Target, a response regulator from Eubacteriales (possibly a single domain of it): MKIAISANQEDAKLLRRLVLDYCTEYNYYPNIELFENRERIIQSMMKISYEIVIVAIDRAKGMEAVKHIHLRNPKANIIWFSDDEDFAGFAFENGVKQFALRPISKEKLEEGLQCSGIMPERSNLCSVHLKG

Starting design, a 93-residue minibinder: SEKKLKKFYEELLEDIEVLAKVDPKLSAKLAEAATKAYNGDTSEGEKLAKEMLEYRKELAGVKTNDAYGIRYVIKRFIQFVSLAKFGTPAKVN

Co-folded model of the target and the binder:
């Protein structure tokens, strides 16, 4: 299983730690790649199929990144942390598995991973939610 | 504060640049008005903000990626002009 994280260095390190903690608890051992540059993740997606893409990029640049990621691989499960709830409709229209507002938290990320198919036995309903 | 205004201005220009690929004429118009407002002349920004509020209402409920982007950038522009003029951002739904 391959997971991409597109975020600044601080957020990417936090997200990687939270993903590893959750996944190892359930005996998943993902390959996690960090991308601080949007263009590098798109270039990597030309060669690598990520099952999960976590985006933590604020403002319109985040919307643009999600748009390009979804266009490149519509099957990728996108988990998106943003600063503005106005992007929730866009997330829904672009097949985002989970849209959440900052701050990034363990609970919000774990819900996104579950919605993306990393779960014990029974799937929970996945939707675009405003997370406060 | 001037630091808050400068940070907002820089972020707004970045957002407007995303719009440049969608509607380059609108992007240029917003950028010009935003820069004048940042430099102390909000008159064009105020006039444009009224026009853009009406345009944003016309786009309400439109579910295209372009419409989401345009509505978002217009919201940020209006908030910035209010901050530049009054010291506080306007509320935009």
């Amino acid at each position: 299983m391959k997971i991409a994280i597109s975020a600044n260095q601080e957020d990417a390190k936090l997200l990687r730690r939270l993903v590893l903690d959750y996944c190892t608890e359930y005996n998943y051992y993902p390959n996690i790649e960090l991308f601080e540059n949007r263009e590098r993740i798109i270039q990597s997606m030309m060669k690598i199929s990520y099952e999960i893409v976590i985006v933590a990029i604020d403002r319109a640049k985040g919307m643009e990144a999600v748009k390009h990621i979804h266009l490149r691989n519509p099957k990728a499960n996108i988990i998106w942390f943003s600063d503005d709830e106005d992007f929730a409709g866009f997330a829904f229209e672009n097949g985002v598995k989970q849209f959440a507002l900052r701050p990034i938290s363990k609970e919000k990320l774990e819900e996104g991973l579950q919605c993306s198919g990393i779960m014990p036995e029974r799937s929970n309903l996945c939707s675009v939610h405003l997370k406060g | 504060s001037e630091k808050k205004l400068k940070k907002f201005y820089e972020e707004l220009l970045e957002d407007i640049e995303v719009l440049a690929k969608v509607d380059p004429k609108l992007s240029a118009k917003l950028a010009e008005a935003a820069t004048k407002a940042y430099n102390g002349d909000t008159s064009e920004g105020e006039k444009l903000a009224k026009e853009m509020l009406e345009y944003r209402k016309e786009l309400a409920g439109v579910k295209t990626n372009d419409a989401y982007g345009i509505r978002y950038v217009i919201k940020r522009f209006i908030q910035f002009v209010s901050l530049a003029k009054f010291g506080t951002p306007a509320k935009v739904n």

The site combined a basic patch on the target (R59 and K61, flanking A60), an acidic loop and helix start (D84 and D86), and a helical surface running from F87 to N94. Helix 1 of the binder presented E11, E14, D15 and V18 to the basic patch and its surroundings. Helix 4 covered much of the remainder through N65, Y68, Y72 and K75, assisted by R56 in helix 3 and K63 in the connecting loop.

Every structure and binding outcome described here was computed, and none comes from experiment. Substitutions always refer to the binder, and each variant was compared with the template, meaning the best design up to that point.

## Variant 1: E14Y/V18L

In helix 1, E14 formed salt bridges with target R59 and K61, while V18 lay against target A60, K61 and E64. After E14Y/V18L, the binder was predicted to bind far more loosely. Y14 still touched K61 but made neither salt bridge, L18 lost K61, and binder D15 lost its packing on R59 and its hydrogen bond to A60. Lost charge pairing and added bulk were both plausible causes.

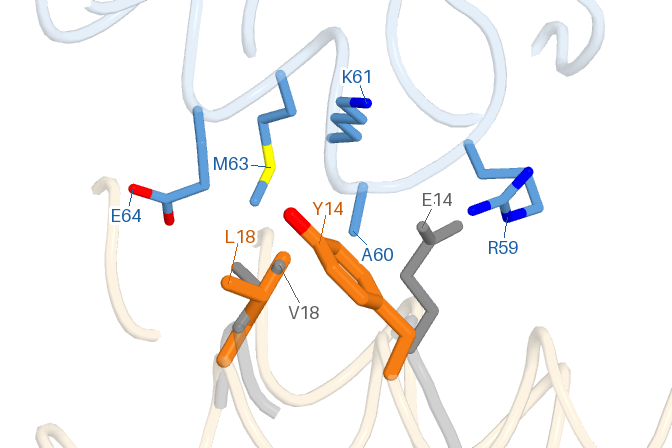
E14Y/V18L near target R59, A60, K61 and E64, with old side chains in gray, new ones in orange and target residues in blue. In every panel, a dashed line is a polar contact in that particular model; the text goes by what most predictions agree on, which may be fewer bonds.

## Variant 2: L83F

L83, in helix 4, had no persistent contact with the target. L83F could be regarded as a neutral change for predicted binding, and the template was retained. The phenylalanine was equally uninvolved, suggesting that this position tolerated a larger hydrophobic group without profiting from it.

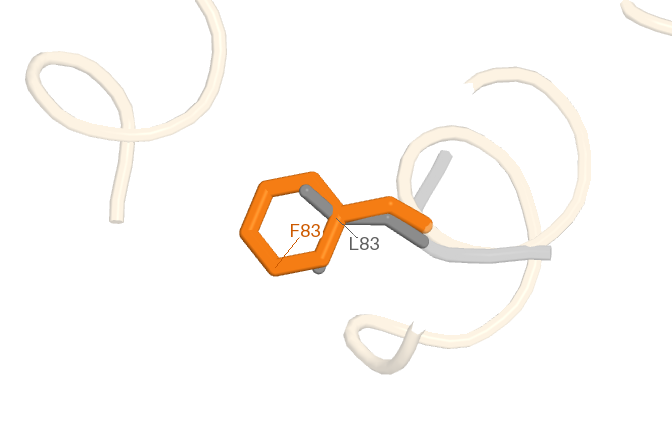
L83F, with no target residue near enough to draw.

## Variant 3: K57E

K57, in helix 3, also made no lasting contact. The computed effect of K57E on binding was essentially null. Although adjacent R56 paired with target D86, E57 found no partner, which probably explained why reversing the charge mattered so little.

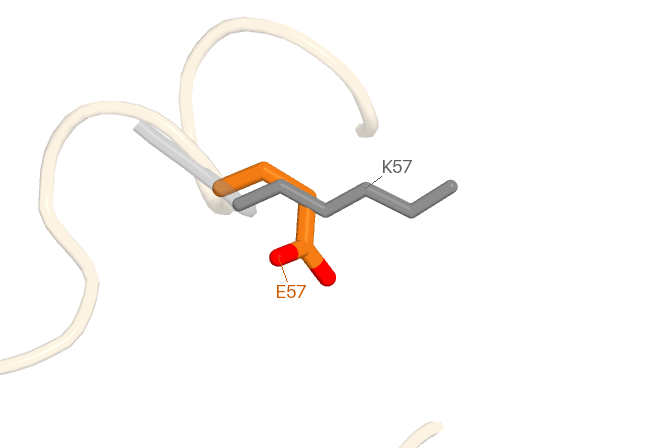
K57E, with no target residue within drawing range.

## Variant 4: N65T/Y68Q

In helix 4, N65 touched target K67 and F90 and hydrogen-bonded to N94. Y68 rested on target G89, F90 and E93 and hydrogen-bonded to the G89 backbone. There was reason to expect that N65T/Y68Q would make binding much weaker. T65 kept its packing but lost N94. Q68 hydrogen-bonded to E93 and the F90 backbone but packed only on F90, and binder R56 lost its salt bridge. The new polar contacts apparently could not replace a broad aromatic face and the original bonds.

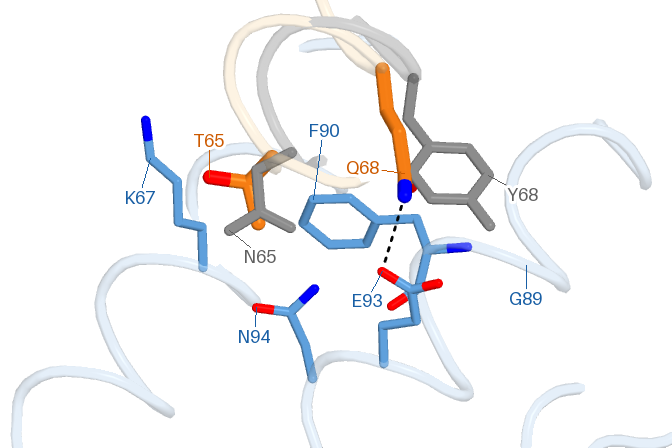
N65T/Y68Q beside target K67, G89, F90, E93 and N94.

## Variant 5: K63I/K75S

Loop residue K63 lay against target E93, and K75 in helix 4 formed salt bridges with target D84 and D86. Introduced into the binder, K63I/K75S gave a severely compromised predicted affinity. I63 still touched E93, but S75 made no stable contact. The binder's R56 salt bridge and Y68 hydrogen bond also disappeared. Loss of charge pairing at the acidic patch was the likelier cause, although neither substitution was tested alone.

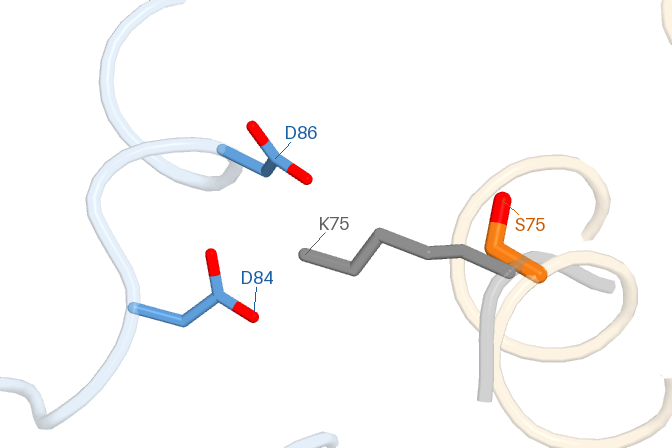
K75S beside target D84 and D86.

## Variant 6: E14K

E14, which paired with target R59 and K61, was here replaced on its own. The modelled binding of the E14K variant was far weaker than that of the template. K14 held no steady contact, as would be expected of a positive side chain facing two others.

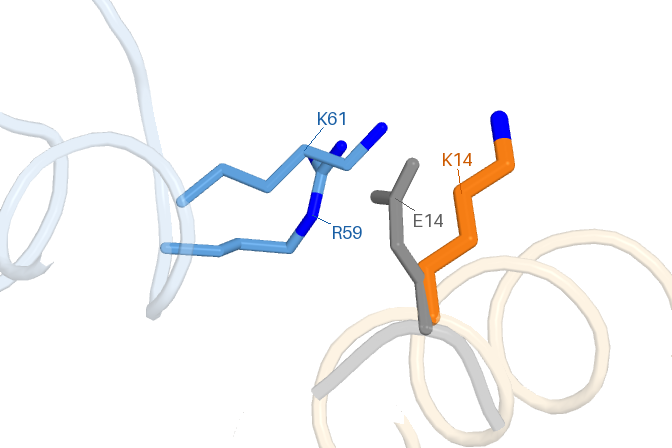
E14K beside target R59 and K61.

## Variant 7: E14D

The same glutamate, bridging target R59 and K61, was shortened by one methylene group. After E14D, the binder was predicted to bind about as before, and the template stayed in place. D14 preserved both salt bridges and the packing on K61. Together with the tyrosine and lysine variants, this suggested that negative charge mattered more here than exact length.

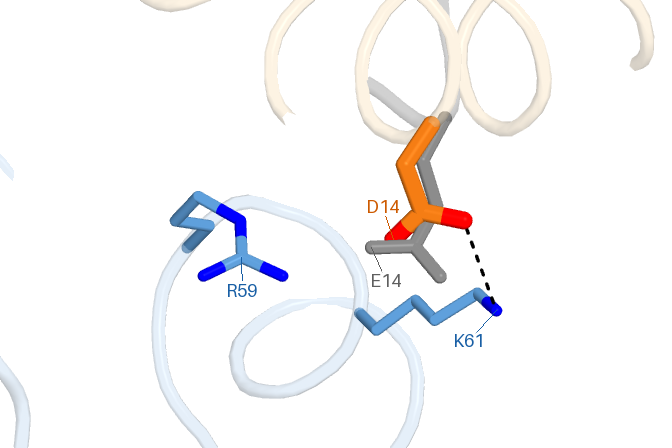
E14D beside target R59 and K61.

## Variant 8: Y72H

Y72, in helix 4, packed against target R59, A60, D84 and F87. Y72H amounted to a major downgrade in predicted binding. H72 kept all four neighbors and added a hydrogen bond to D84, but binder R76 now sat close to the like-charged target R59, and binder N65 lost contact with target K67. The smaller ring may have filled the site less well and shifted the helix.

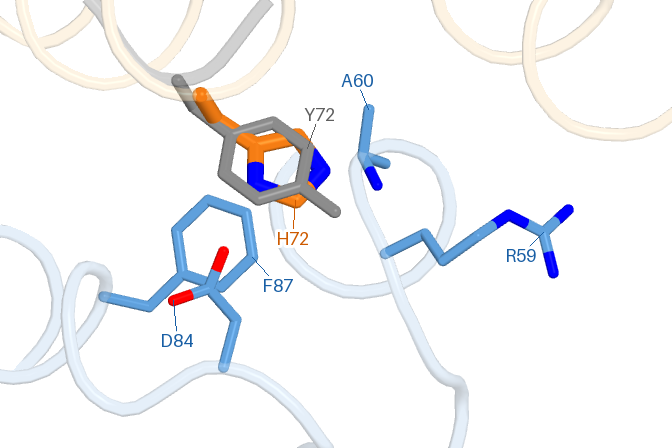
Y72H among target R59, A60, D84 and F87.

## Variant 9: K63N

K63 touched target E93 from the loop preceding helix 4. K63N had no appreciable effect on computed binding and was not adopted. N63 maintained the contact. Since the lysine had formed no salt bridge with E93, its charge was probably dispensable.

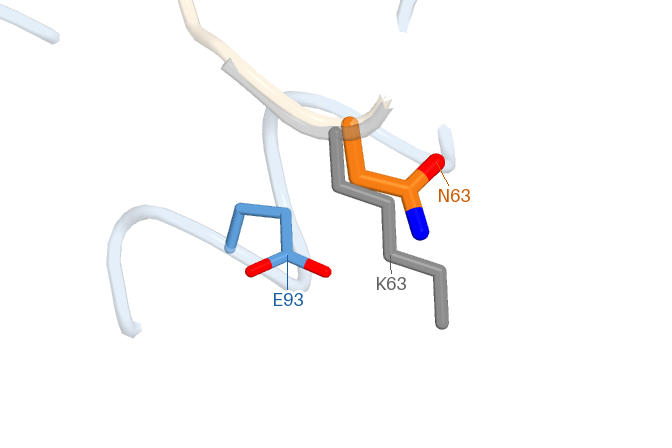
K63N beside target E93.

## Variant 10: T88I/K91E

T88 and K91 lay in the binder's C-terminal loop, and neither engaged the target consistently. T88I/K91E was expected to make binding stronger, and this variant became the template. Neither new residue made a steady contact, so the interface did not explain the gain. An effect on the binder's own conformation or charge was possible, but could not be assigned to either substitution.

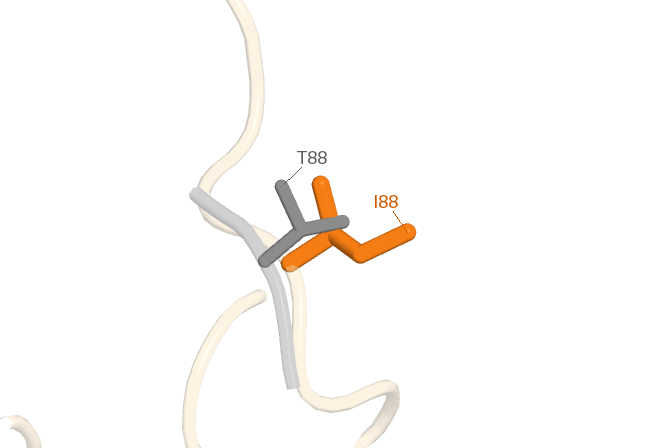
T88I, with no target residue close enough to appear.

## Variant 11: N65D/Y72F

N65 contacted target K67, F90 and N94, and Y72 lay among target R59, A60, D84 and F87. With N65D/Y72F introduced, predicted affinity fell sharply. D65 retained F90 and the hydrogen bond to N94 but lost K67. F72 kept the tyrosine's neighbors, and binder D15 gained a salt bridge with target R59. These modest contact changes did not account for so large a loss.

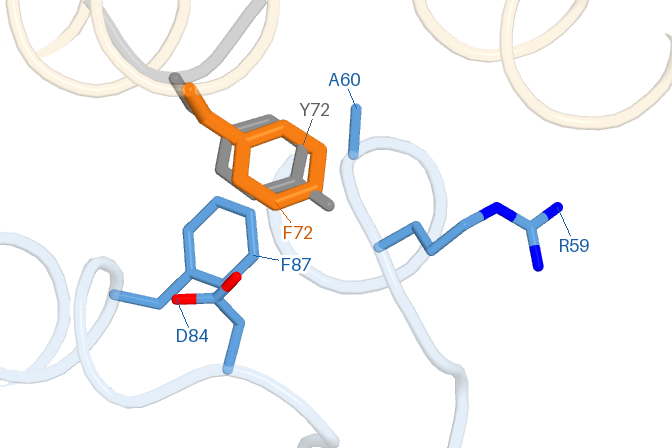
Y72F among target R59, A60, D84 and F87.

## Variant 12: Y68E/K75R

Y68 covered target G89, F90 and E93, while K75 paired with target D84 and D86. Binding of the Y68E/K75R variant was computed to be much weaker than that of the template. The complex could not be modelled with confidence, so no new contacts could be assigned. Arginine preserved the charge at 75, whereas glutamate removed an aromatic ring and added negative charge near E93, making Y68E the more likely, though unproven, cause.

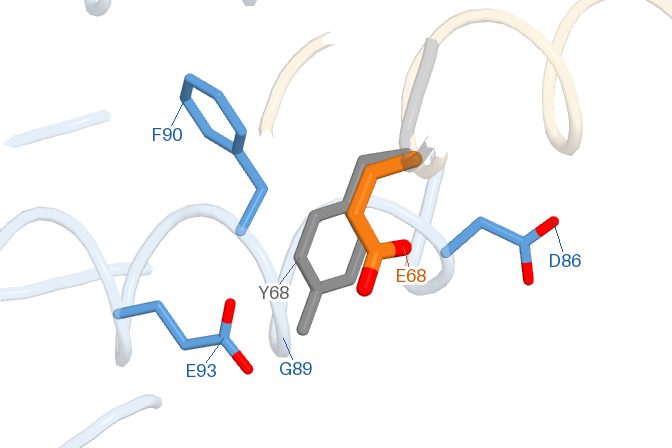
Y68E near target D86, G89, F90 and E93.

## Variant 13: N65D

N65, which packed on target K67 and F90 and hydrogen-bonded to N94, was next changed alone. After N65D, the binder was predicted to bind more loosely. D65 again lost K67, despite their opposite charges, while keeping the other two contacts. A neutral amide seemed better suited to packing beside F90 than a carboxylate. The loss was smaller than with N65D/Y72F, implying that removal of the Y72 hydroxyl had also been costly.

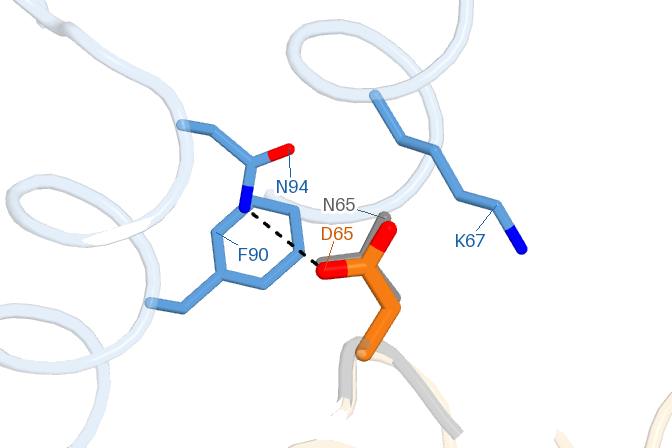
N65D beside target K67, F90 and N94.

## Variant 14: A60S

The binder's own A60, in the loop after helix 3, had no regular contact with the target. A60S represented a downgrade to modelled binding. S60 made no such contact either, leaving the result unexplained at the interface. The added hydroxyl may have disturbed the loop leading into helix 4.

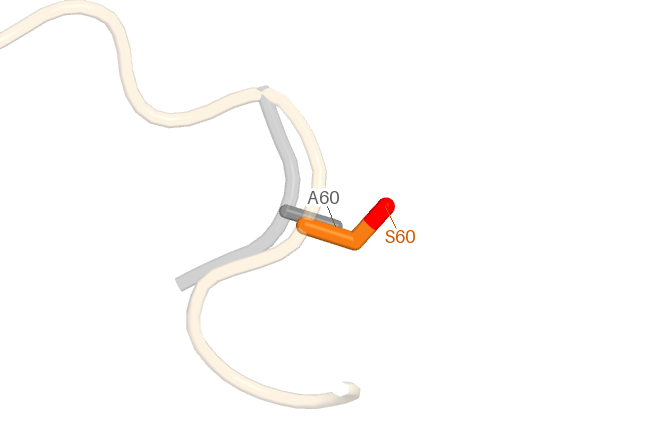
Binder A60S, with no target residue near enough to show.

## Variant 15: V92E

V92, the binder's penultimate residue, did not steadily touch the target. The predicted effect of V92E on binding was strongly unfavorable. E92 likewise had no steady partner, so the contacts offered no explanation. One possibility was that the valine anchored the tail against the binder itself, a role poorly served by a charged group.

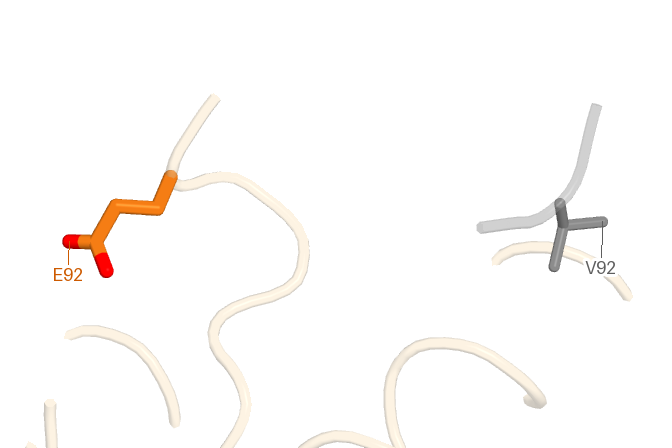
V92E, with the old binder overlaid on the new pose and no target residue close enough to draw.

## Variant 16: D15N/Y68M

D15, in helix 1, packed on target R59 and A60 and hydrogen-bonded to the A60 backbone, while Y68 lay across target G89, F90 and E93. There were grounds to expect far weaker binding with D15N/Y68M. No reliable binding geometry emerged. Removing a charge near R59 and an aromatic ring from F90 may have loosened both contact helices, but their contributions could not be separated.

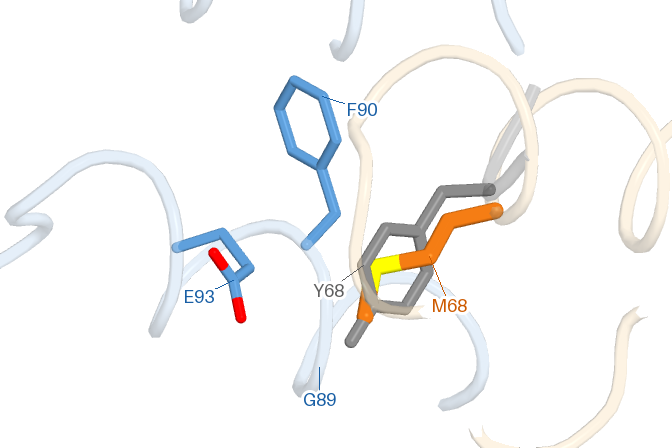
Y68M beside target G89, F90 and E93.

## Variant 17: D15S

D15, with its contacts to target R59 and A60, was then replaced singly. Introducing D15S compromised the predicted affinity. S15 only grazed those residues and lacked the backbone hydrogen bond. Serine was probably too short to reach, and, like asparagine, it offered no negative charge to the basic patch.

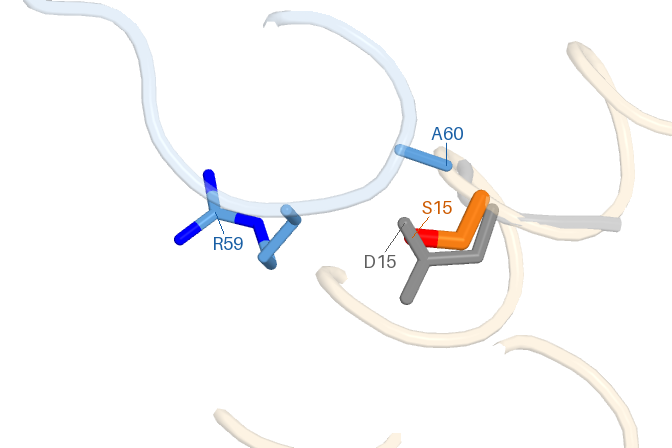
D15S beside target R59 and A60.

## Variant 18: G69L

G69, in helix 4, made only marginal contact with target M63. The modelled binding of the G69L variant was stronger than that of the template, which it replaced. L69 packed against M63, probably filling a space that glycine had left open with a side chain suited to the nonpolar methionine. Leucine's greater helix propensity may also have helped.

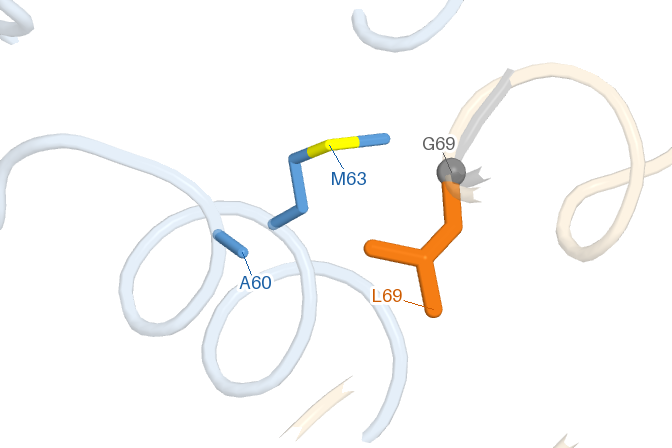
G69L beside target A60 and M63.

## The resulting design and the target's preferences

The best design carried G69L/T88I/K91E. It had a confidently modelled interface and was predicted to bind far better than the starting design.

Final sequence: SEKKLKKFYEELLEDIEVLAKVDPKLSAKLAEAATKAYNGDTSEGEKLAKEMLEYRKELAGVKTNDAYLIRYVIKRFIQFVSLAKFGIPAEVN

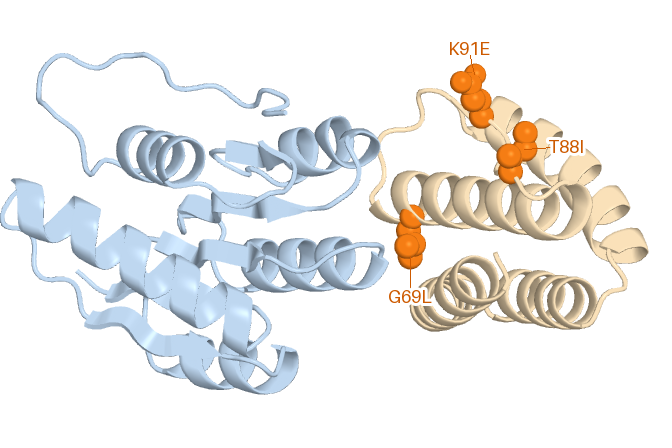
The final complex, with the target in pale blue, the binder in pale orange and side chains that differ from the start as orange spheres.

The predictions favored a binder that met each charged patch with the opposite charge and packed closely between them. Around target R59, A60 and K61, this meant glutamate or aspartate at binder position 14 and aspartate at 15, supported by E11 and V18. Against target D84 and D86, the best design kept binder K75 and R56, although neither was tested alone.

Along helix 4, the predictions favored a neutral asparagine at 65 against target K67, F90 and N94, a hydrophobic leucine at 69 against target M63, and tyrosine at 72, for which neither histidine nor, apparently, phenylalanine could stand in. Tyrosine also appeared preferable at 68, over target G89, F90 and E93, though it was only ever replaced in double variants.

The changes to avoid, by these predictions, were loss of the acids at 14 and 15, a carboxylate at 65 and removal of either interface tyrosine. Binder positions 57, 63 and 83 tolerated the single substitutions tried, but lack of contact did not make a position free: the models preferred binder A60 to serine, V92 to glutamate, and the I88/E91 pair to the original residues.